The target was ketohydroxyglutarate aldolase from Actinomycetes, possibly a single domain of it.

Target sequence: MSEQVTVSVDDAYVDRIDEVAQRCRAAGMDVQYVLAAVGMITGSVDTGELRTALGSVPGVAAVEQQHTFRLPPPGSPAR

Starting nanobody, numbered sequentially along the chain: EVQLVESGGGLVQAGGSLRLSCAASGFTSIILVTYWYRQAPGKEREWVAAIDSSGRLFYADSVKGRFTISRDNSKNTVYLQMNSLKPEDTAVYYCNVFTLSPSGRYEQYWGQGTQVTVSS

Structure prediction before any mutation:
């Protein structure tokens, strides 16, 4: 199941947050929003291993998992 | 119903202080970032300060050292303490939250704004 994550960008890379976001995409992150004022990149990864790997991307200071849940597939009882 | 309500604005003399509040209610989403923005007449809305979900604090250069953002989680309220106010701080101040819903959608919400007027 995919995990929603937030990536905190290292202060030294805040001016280059778009470069950090591209590295996160290359590492397998589905980047959804880049919040430049707070140095945060949001989106999802498919596995916890990918979440751990994001921590080694140059420019990433921290990765935090956000706990959410997904809607059921089409044709299932929905909310 | 989801609401953001700013309060604490008013008229103050230059050099004075005000504390703005942004009270959040009705949210089931995770609030990832709370922002303060301001908009002076005839100008574009500009970012002022932010606090993220981990408690990190961020400020625009124009307010560093004068403004302090803080959060009281027991009241679901974010504050902006504004000291050493200048006439150029005159604006409507808005809070904005960037959220992640339980279903995984990113959303933004804006308050109605509160007027701050700094007289010389």
């Amino acid at each position: 199941m995919s995990e929603q994550v937030t990536v905190s960008v290292d202060d030294a890379y805040v001016d280059r947050i778009d470069e950090v976001a591209q590295r996160c995409r290359a590492a397998g992150m589905d980047v959804q929003y880049v919040l430049a004022a707070v140095g945060m990149i949001t989106g999802s990864v498919d596995t916890g291993e990918l979440r751990t790997a994001l921590g080694s991307v140059p420019g990433v200071a921290a990765v935090e998992q956000q706990h959410t849940f997904r809607l059921p597939p089409p044709g299932s009882p929905a909310r | 119903e989801v609401q953001l309500v700013e309060s604490g604005g008013g008229l103050v003399q230059a050099g004075g202080s005000l504390r703005l509040s942004c009270a959040a209610s009705g949210f089931t989403s995770i609030i990832l970032v709370t922002y303060w923005y301001r908009q002076a007449p005839g100008k574009e809305r500009e970012w002022v300060a932010a606090i993220d979900s981990s408690g990190r604090l961020f400020y625009a250069d124009s307010v560093k050292g004068r403004f302090t953002i803080s959060r009281d989680n027991s009241k679901n309220t974010v504050y902006l303490q504004m000291n050493s106010l200048k006439p150029e701080d005159t604006a409507v101040y808005y809070c904005n939250v960037f959220t992640l819903s339980p279903s995984g959608r990113y959303e933004q919400y804006w308050g109605q704004g509160t007027q701050v007027t700094v007289s010389s």

All structures were modelled and all binding effects predicted from those models, not measured.

## Round 1

I30S, S53T and P102G were combined. Binder Pro102 had packed against target Phe69 and formed a backbone hydrogen bond with it, while Ile30 grazed target residues 66–68 and Ser53 grazed Gln66. The variant ranked worse than the parent sequence and could not be placed confidently. Glycine may have loosened the CDR3 loop, although the three effects were inseparable.

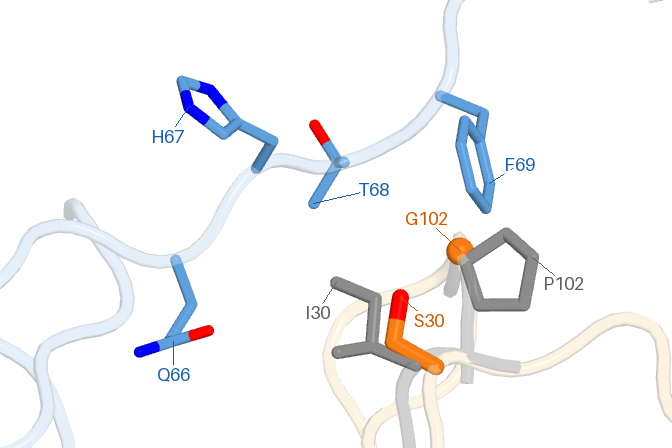
P102G and I30S near target Gln66, His67, Thr68 and Phe69, with old side chains gray, new ones orange and target residues blue. Dashes in these pictures mark polar contacts in a single prediction; the discussion ignores those that don't recur across predictions.

## Round 2

V33A and Y106R altered two contacting residues. Binder Val33 had rested on target Val38 and Met40; Tyr106 had packed against target Gln32, Tyr33 and Thr42 and hydrogen-bonded to Gln4 and the Gly43 backbone. A large loss was predicted, with no reliable binding mode. Alanine probably covered less of the nonpolar patch, and arginine was probably a poor substitute for the ring.

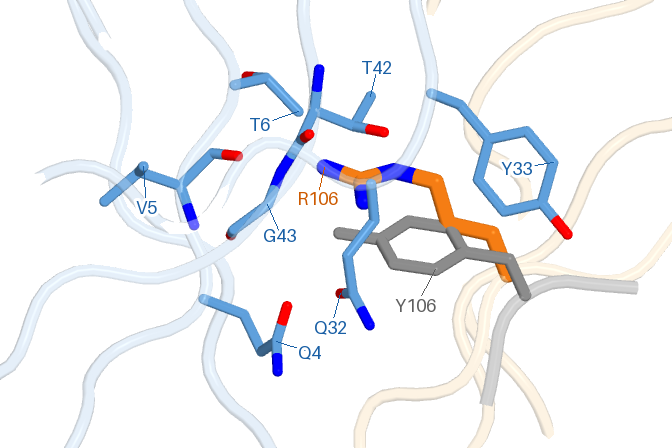
Y106R, overlaid on the parent pose, near target Gln4, Gln32, Tyr33, Thr42 and Gly43.

## Round 3

Y35D was paired with P102K. Binder Tyr35 had lightly touched target Leu35, Ala37 and Val38, and Pro102 lay against target Phe69. The pair was predicted to bind much more weakly, and its placement was uncertain. Putting charges beside nonpolar groups may have been costly.

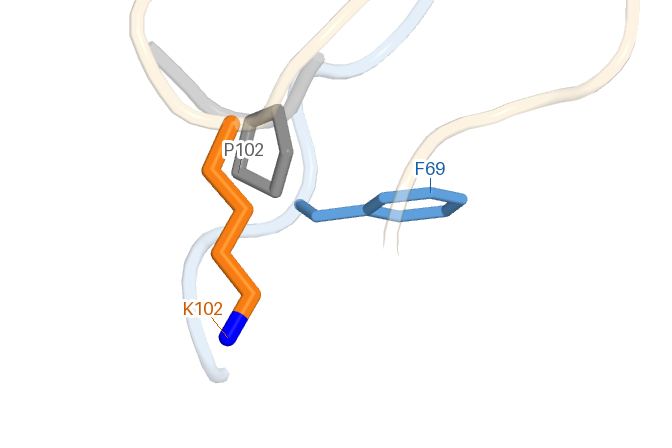
P102K beside target Phe69.

## Round 4

R56Q, S101N and P102K came next. Binder Arg56 had hydrogen-bonded to target Ser8 and the Val38 backbone, Ser101 had brushed target Thr68, and Pro102 had contacted Phe69. This variant ranked far worse and lacked a dependable pose. Shorter, neutral glutamine may have failed to reproduce the arginine's bonds, though P102K could also have contributed.

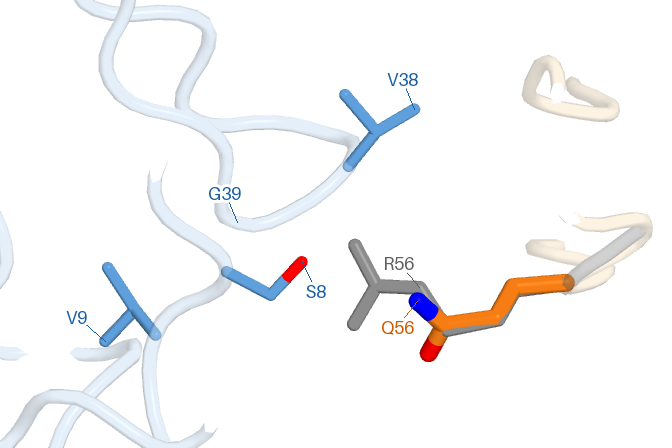
R56Q, overlaid on the parent pose, near target Ser8, Val9, Val38 and Gly39.

## Round 5

R56I and F58Y changed the CDR2 residues that hydrogen-bonded to target Ser8 and Val38 (Arg56) and packed against Val38 (Phe58). Predicted binding was much weaker, and no orientation was convincing. Isoleucine has no side-chain hydrogen-bond donor, which offered a plausible explanation; the tyrosine's effect was unresolved.

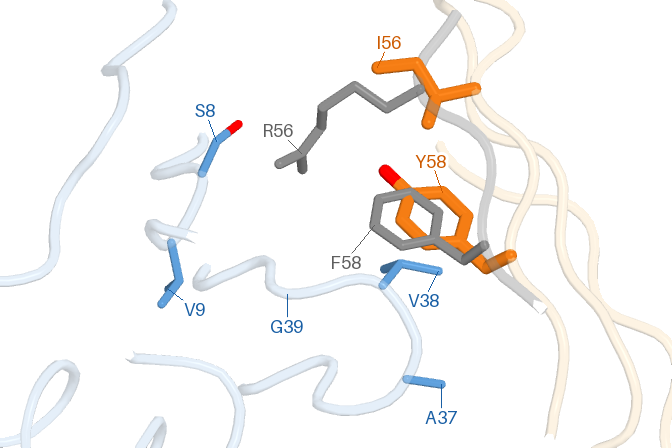
R56I and F58Y near target Ser8, Ala37, Val38 and Gly39.

## Round 6

The mutations were D52V, G104E and Y106T. Binder Asp52 had lain against target Met40, Gly104 had skimmed target Gln4 and Arg70, and Tyr106 had spanned target Gln4, Gln32, Tyr33, Thr42 and Gly43. The result was a predicted loss, without a trustworthy pose. Threonine was probably too short to replace the tyrosine's contacts.

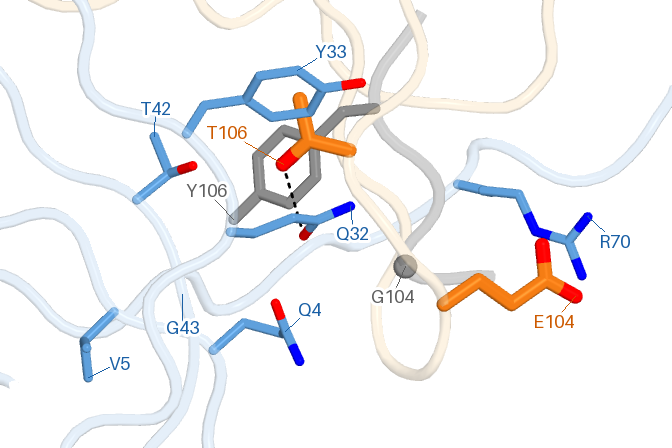
Y106T and G104E near target Gln4, Tyr33, Thr42 and Arg70.

## Round 7

I30F, Y35H and R56F were introduced. Binder Ile30 and Tyr35 had made marginal contacts around target Gln66 and Val38, respectively, and Arg56 had supplied two hydrogen bonds. The variant ranked worse. It adopted a different pose, with Phe30 against target Leu35 and Val38, His35 grazing target Pro74, and Phe56 lacking a consistent partner. Losing the arginine's bonds may have favored this rearrangement.

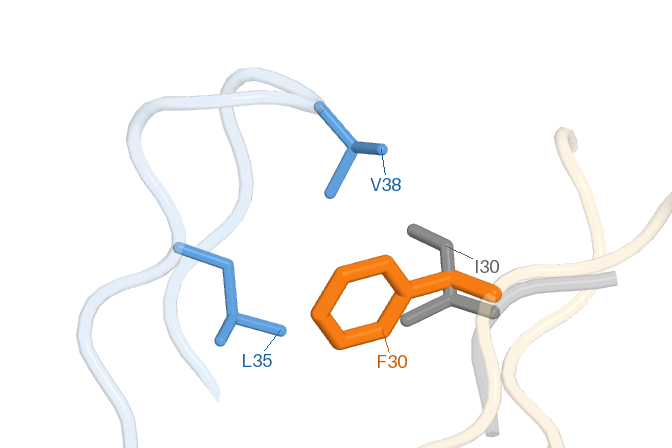
I30F near target Leu35 and Val38, with the old binder overlaid on the new pose.

## Round 8

D52T and S53V altered neighboring CDR2 positions. Binder Asp52 had packed against target Met40, and Ser53 had just reached target Gln66. The variant was predicted to bind more tightly and became the parent sequence. Thr52 contacted both Val38 and Met40 of the target, while Val53 remained peripheral. Binder Arg56 lost its bond to the Val38 backbone but gained a salt bridge to target Asp11. Neutral threonine, with its methyl group, probably suited the nonpolar patch better than a carboxylate, although neither mutation was tested alone.

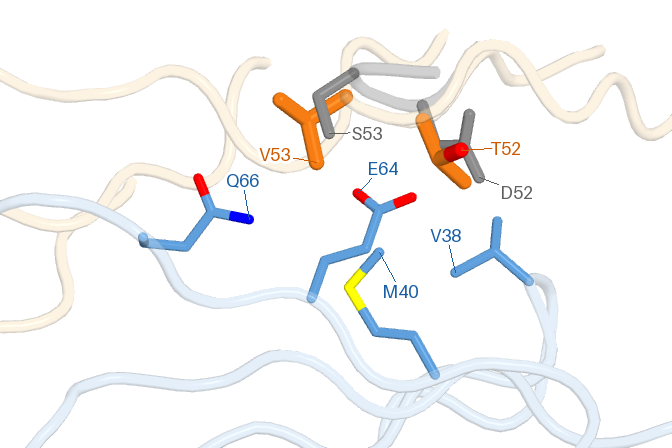
D52T and S53V near target Val38, Met40, Glu64 and Gln66.

## Round 9

S54L accompanied P102S. Binder Ser54 had grazed target Ser8 and Glu64, and Pro102 still packed against target Phe69. A large predicted loss followed. Leu54 lay against Glu64, and Ser102 only brushed target Thr68, Phe69 and Arg70. Leucine may have shielded the glutamate from water without offering a polar partner, but the serine's share was unknown.

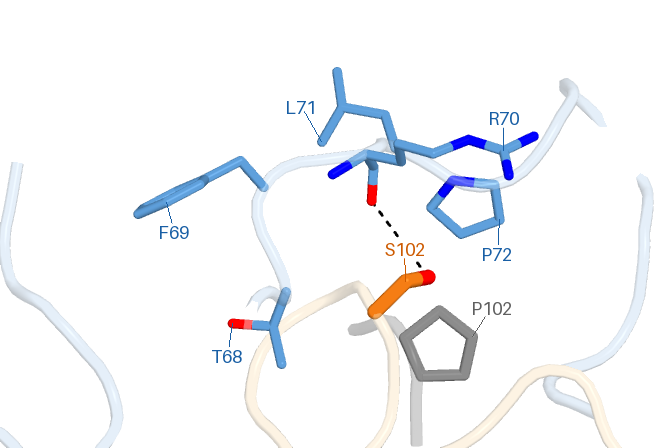
P102S near target Thr68, Phe69 and Arg70.

## Round 10

Y35H, S54G and P102W were combined. Binder Tyr35 had skimmed target Leu35 and Val38, Ser54 had skimmed target Ser8 and Glu64, and Pro102 had rested on Phe69. The combination ranked far worse. His35 barely reached Val38, Gly54 had no persistent contact, and Trp102 packed against target Leu71 and Pro72 instead. The new packing apparently did not offset the other changes.

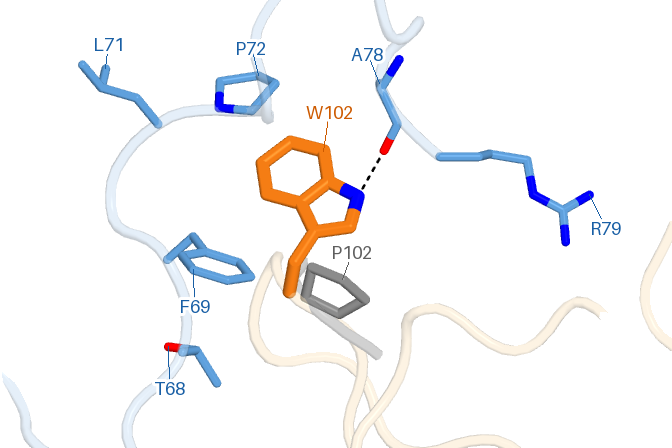
P102W near target Phe69, Leu71 and Pro72.

## Round 11

A50W, S103W and G104W added three tryptophans. Binder Ala50 had lightly touched target Val38, whereas Ser103 and Gly104 had no steady partners. The variant was predicted to bind far more weakly and had no well-defined placement. Crowding was a possible cause, particularly near Val38.

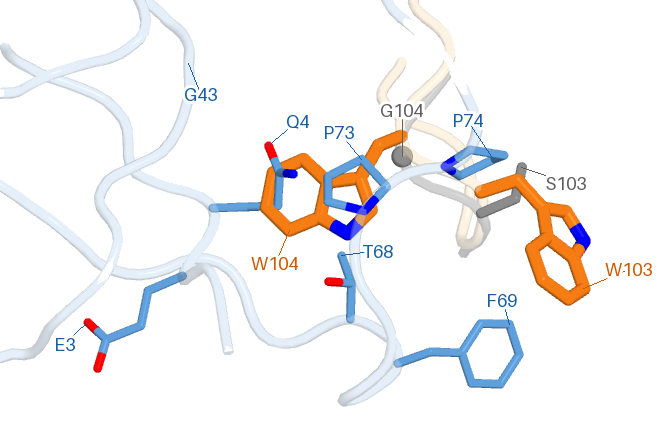
G104W and S103W, overlaid on the parent pose, near target Gln4, Thr68 and Phe69.

## Round 12

F98M, S103G and G104L all lay in CDR3. Of the original residues, only binder Phe98 had consistent contacts, with target Tyr33 and Leu35. The ranking was far worse, and the pose uncertain. Flexible methionine may have fitted this surface less well than a flat ring, while moving the glycine may have reshaped the loop.

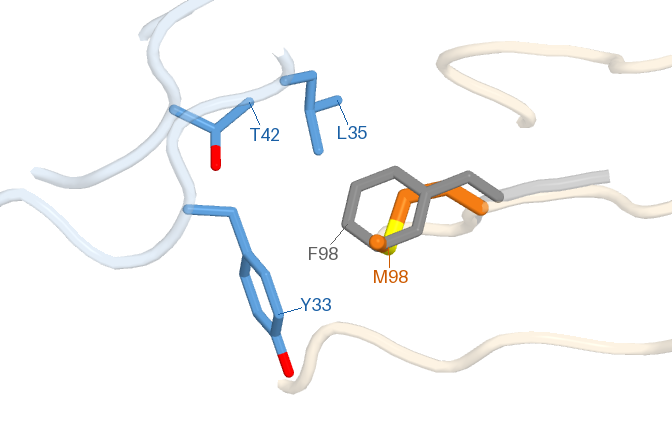
F98M near target Tyr33, Leu35 and Thr42.

## Round 13

L32Y, T52F and S103V each enlarged a side chain. Binder Leu32 had packed against target Thr6 and Gln66, Thr52 against target Val38 and Met40, and Ser103 had no regular contact. A large loss was predicted, with no credible pose. The two rings may have overfilled sites that were already occupied.

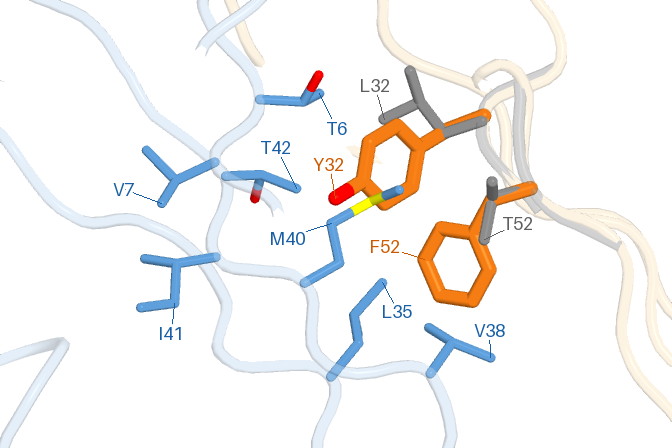
L32Y and T52F, overlaid on the parent pose, near target Thr6, Val38 and Met40.

## Round 14

F58V, P102S and Q108H were applied. Binder Phe58 had contacted target Val38, Pro102 had contacted target Phe69, and Gln108 had no stable partner. This variant ranked better and replaced the parent sequence. Val58 still packed against Val38, Ser102 brushed target Thr68 and Phe69, and His108 stayed out of steady contact. Binder Arg56 gained hydrogen bonds to the backbone of target Val38 and Gly39, perhaps because the smaller valine left it room. P102S had also appeared in round 9, so that loss more likely reflected S54L or the combination.

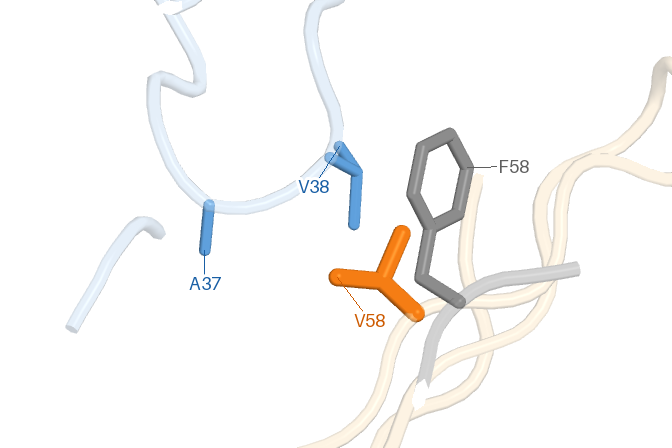
F58V beside target Ala37 and Val38.

## Round 15

F98D, S101D and G104K placed three charges in CDR3. Binder Phe98 had rested on target Tyr33 and Leu35, while Ser101 and Gly104 had grazed target Thr68 and Gln4, respectively. Much weaker binding was predicted, and the binder could not be positioned reliably. Aspartate at position 98 was probably ill suited to its hydrophobic neighbors.

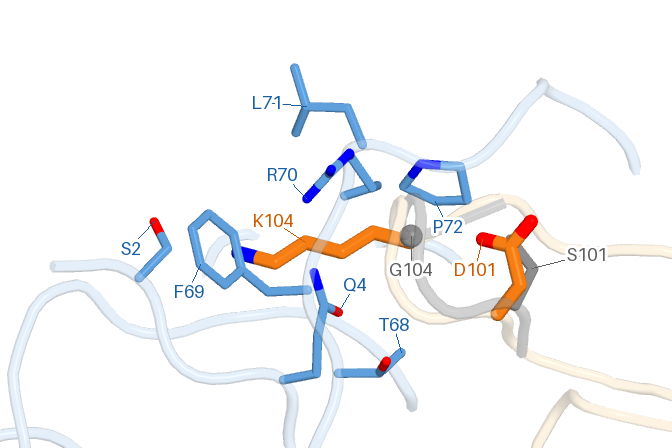
G104K and S101D, overlaid on the parent pose, near target Gln4, Thr68 and Phe69.

## Round 16

S103W, G104V and R105N altered consecutive residues. Binder Ser103 had brushed target Phe69, Gly104 had brushed target Gln4, and Arg105 had no lasting contact. The ranking was essentially unchanged, and the parent sequence was kept. Trp103 grazed target Leu71, Val104 packed against Gln4, and Asn105 remained unengaged. This stretch appeared peripheral, and its tolerance of Trp103 pointed toward the other tryptophans in round 11.

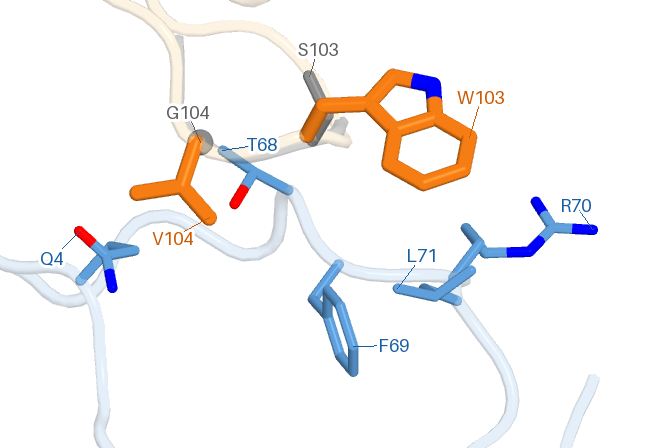
S103W and G104V near target Gln4, Phe69 and Leu71.

## Round 17

S54T, R56D and S102K were combined. Binder Arg56 had formed a salt bridge with target Asp11 and hydrogen bonds to the backbone of Val9, Val38 and Gly39. Ser54 had lightly touched target Ser8 and Glu64, and Ser102 target Thr68 and Phe69. The variant ranked far worse, with an unresolved binding mode. Aspartate could not donate those bonds and probably repelled Asp11.

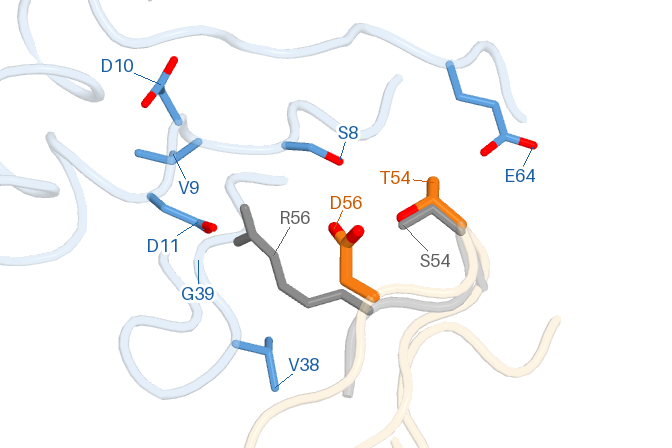
R56D and S54T near target Val9, Asp11, Val38, Gly39 and Glu64.

## Round 18

L32E, F98P and L100G replaced three hydrophobic residues. Binder Leu32 had packed against target Thr6 and Gln66, Phe98 against target Tyr33 and Leu35, and Leu100 against target Gln4, Gln66 and Thr68. The predicted loss was large, and no pose was dependable. Too much packing was probably removed at once, and proline may have distorted the backbone.

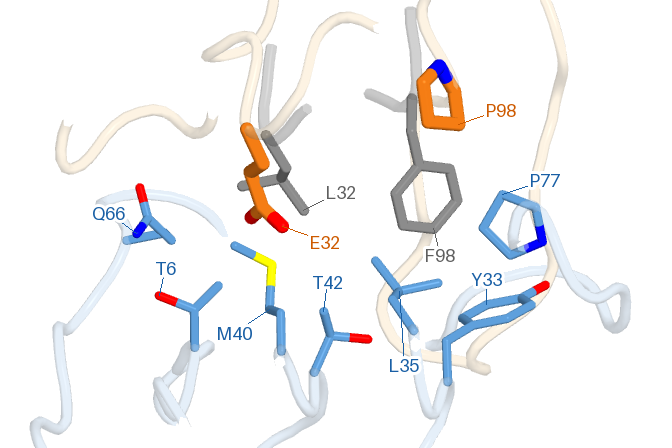
L32E and F98P, overlaid on the parent pose, near target Thr6, Tyr33, Leu35 and Gln66.

## Overall design and target preferences

The best design, from round 14, carried D52T, S53V, F58V, P102S and Q108H. It ranked far better than the starting nanobody, and its modelled interface was of moderate confidence.

Final sequence: EVQLVESGGGLVQAGGSLRLSCAASGFTSIILVTYWYRQAPGKEREWVAAITVSGRLVYADSVKGRFTISRDNSKNTVYLQMNSLKPEDTAVYYCNVFTLSSSGRYEHYWGQGTQVTVSS

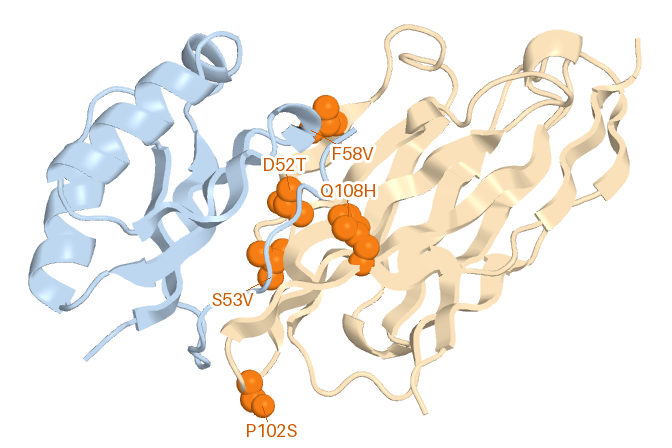
The final complex, with the target pale blue, the binder pale orange and side chains differing from the start shown as orange spheres.

The predictions favored compact, uncharged side chains around target Val38 and Met40, supplied by binder Val33, Thr52 and Val58. Beside them, they favored arginine at binder position 56, long enough to pair with target Asp11 and bond to the backbone of Val9, Val38 and Gly39. They also favored aromatic residues around target Tyr33: binder Phe98, which also covered target Leu35, and Tyr106, which reached target Gln32, Thr42 and the Gly43 backbone. Aliphatic binder residues Ile30, Leu32 and Leu100 completed the packing across target Gln4, Thr6, Gln66 and Thr68.

Binder positions 103–105 tolerated some change, and proline was dispensable at 102. Every variant that replaced binder Arg56, Phe98 or Tyr106 ranked worse, as did those with large rings at positions 32, 50 or 52, or charges at 32, 35, 98 or 102. Because mutations always came in groups, these preferences remained inferences about individual positions.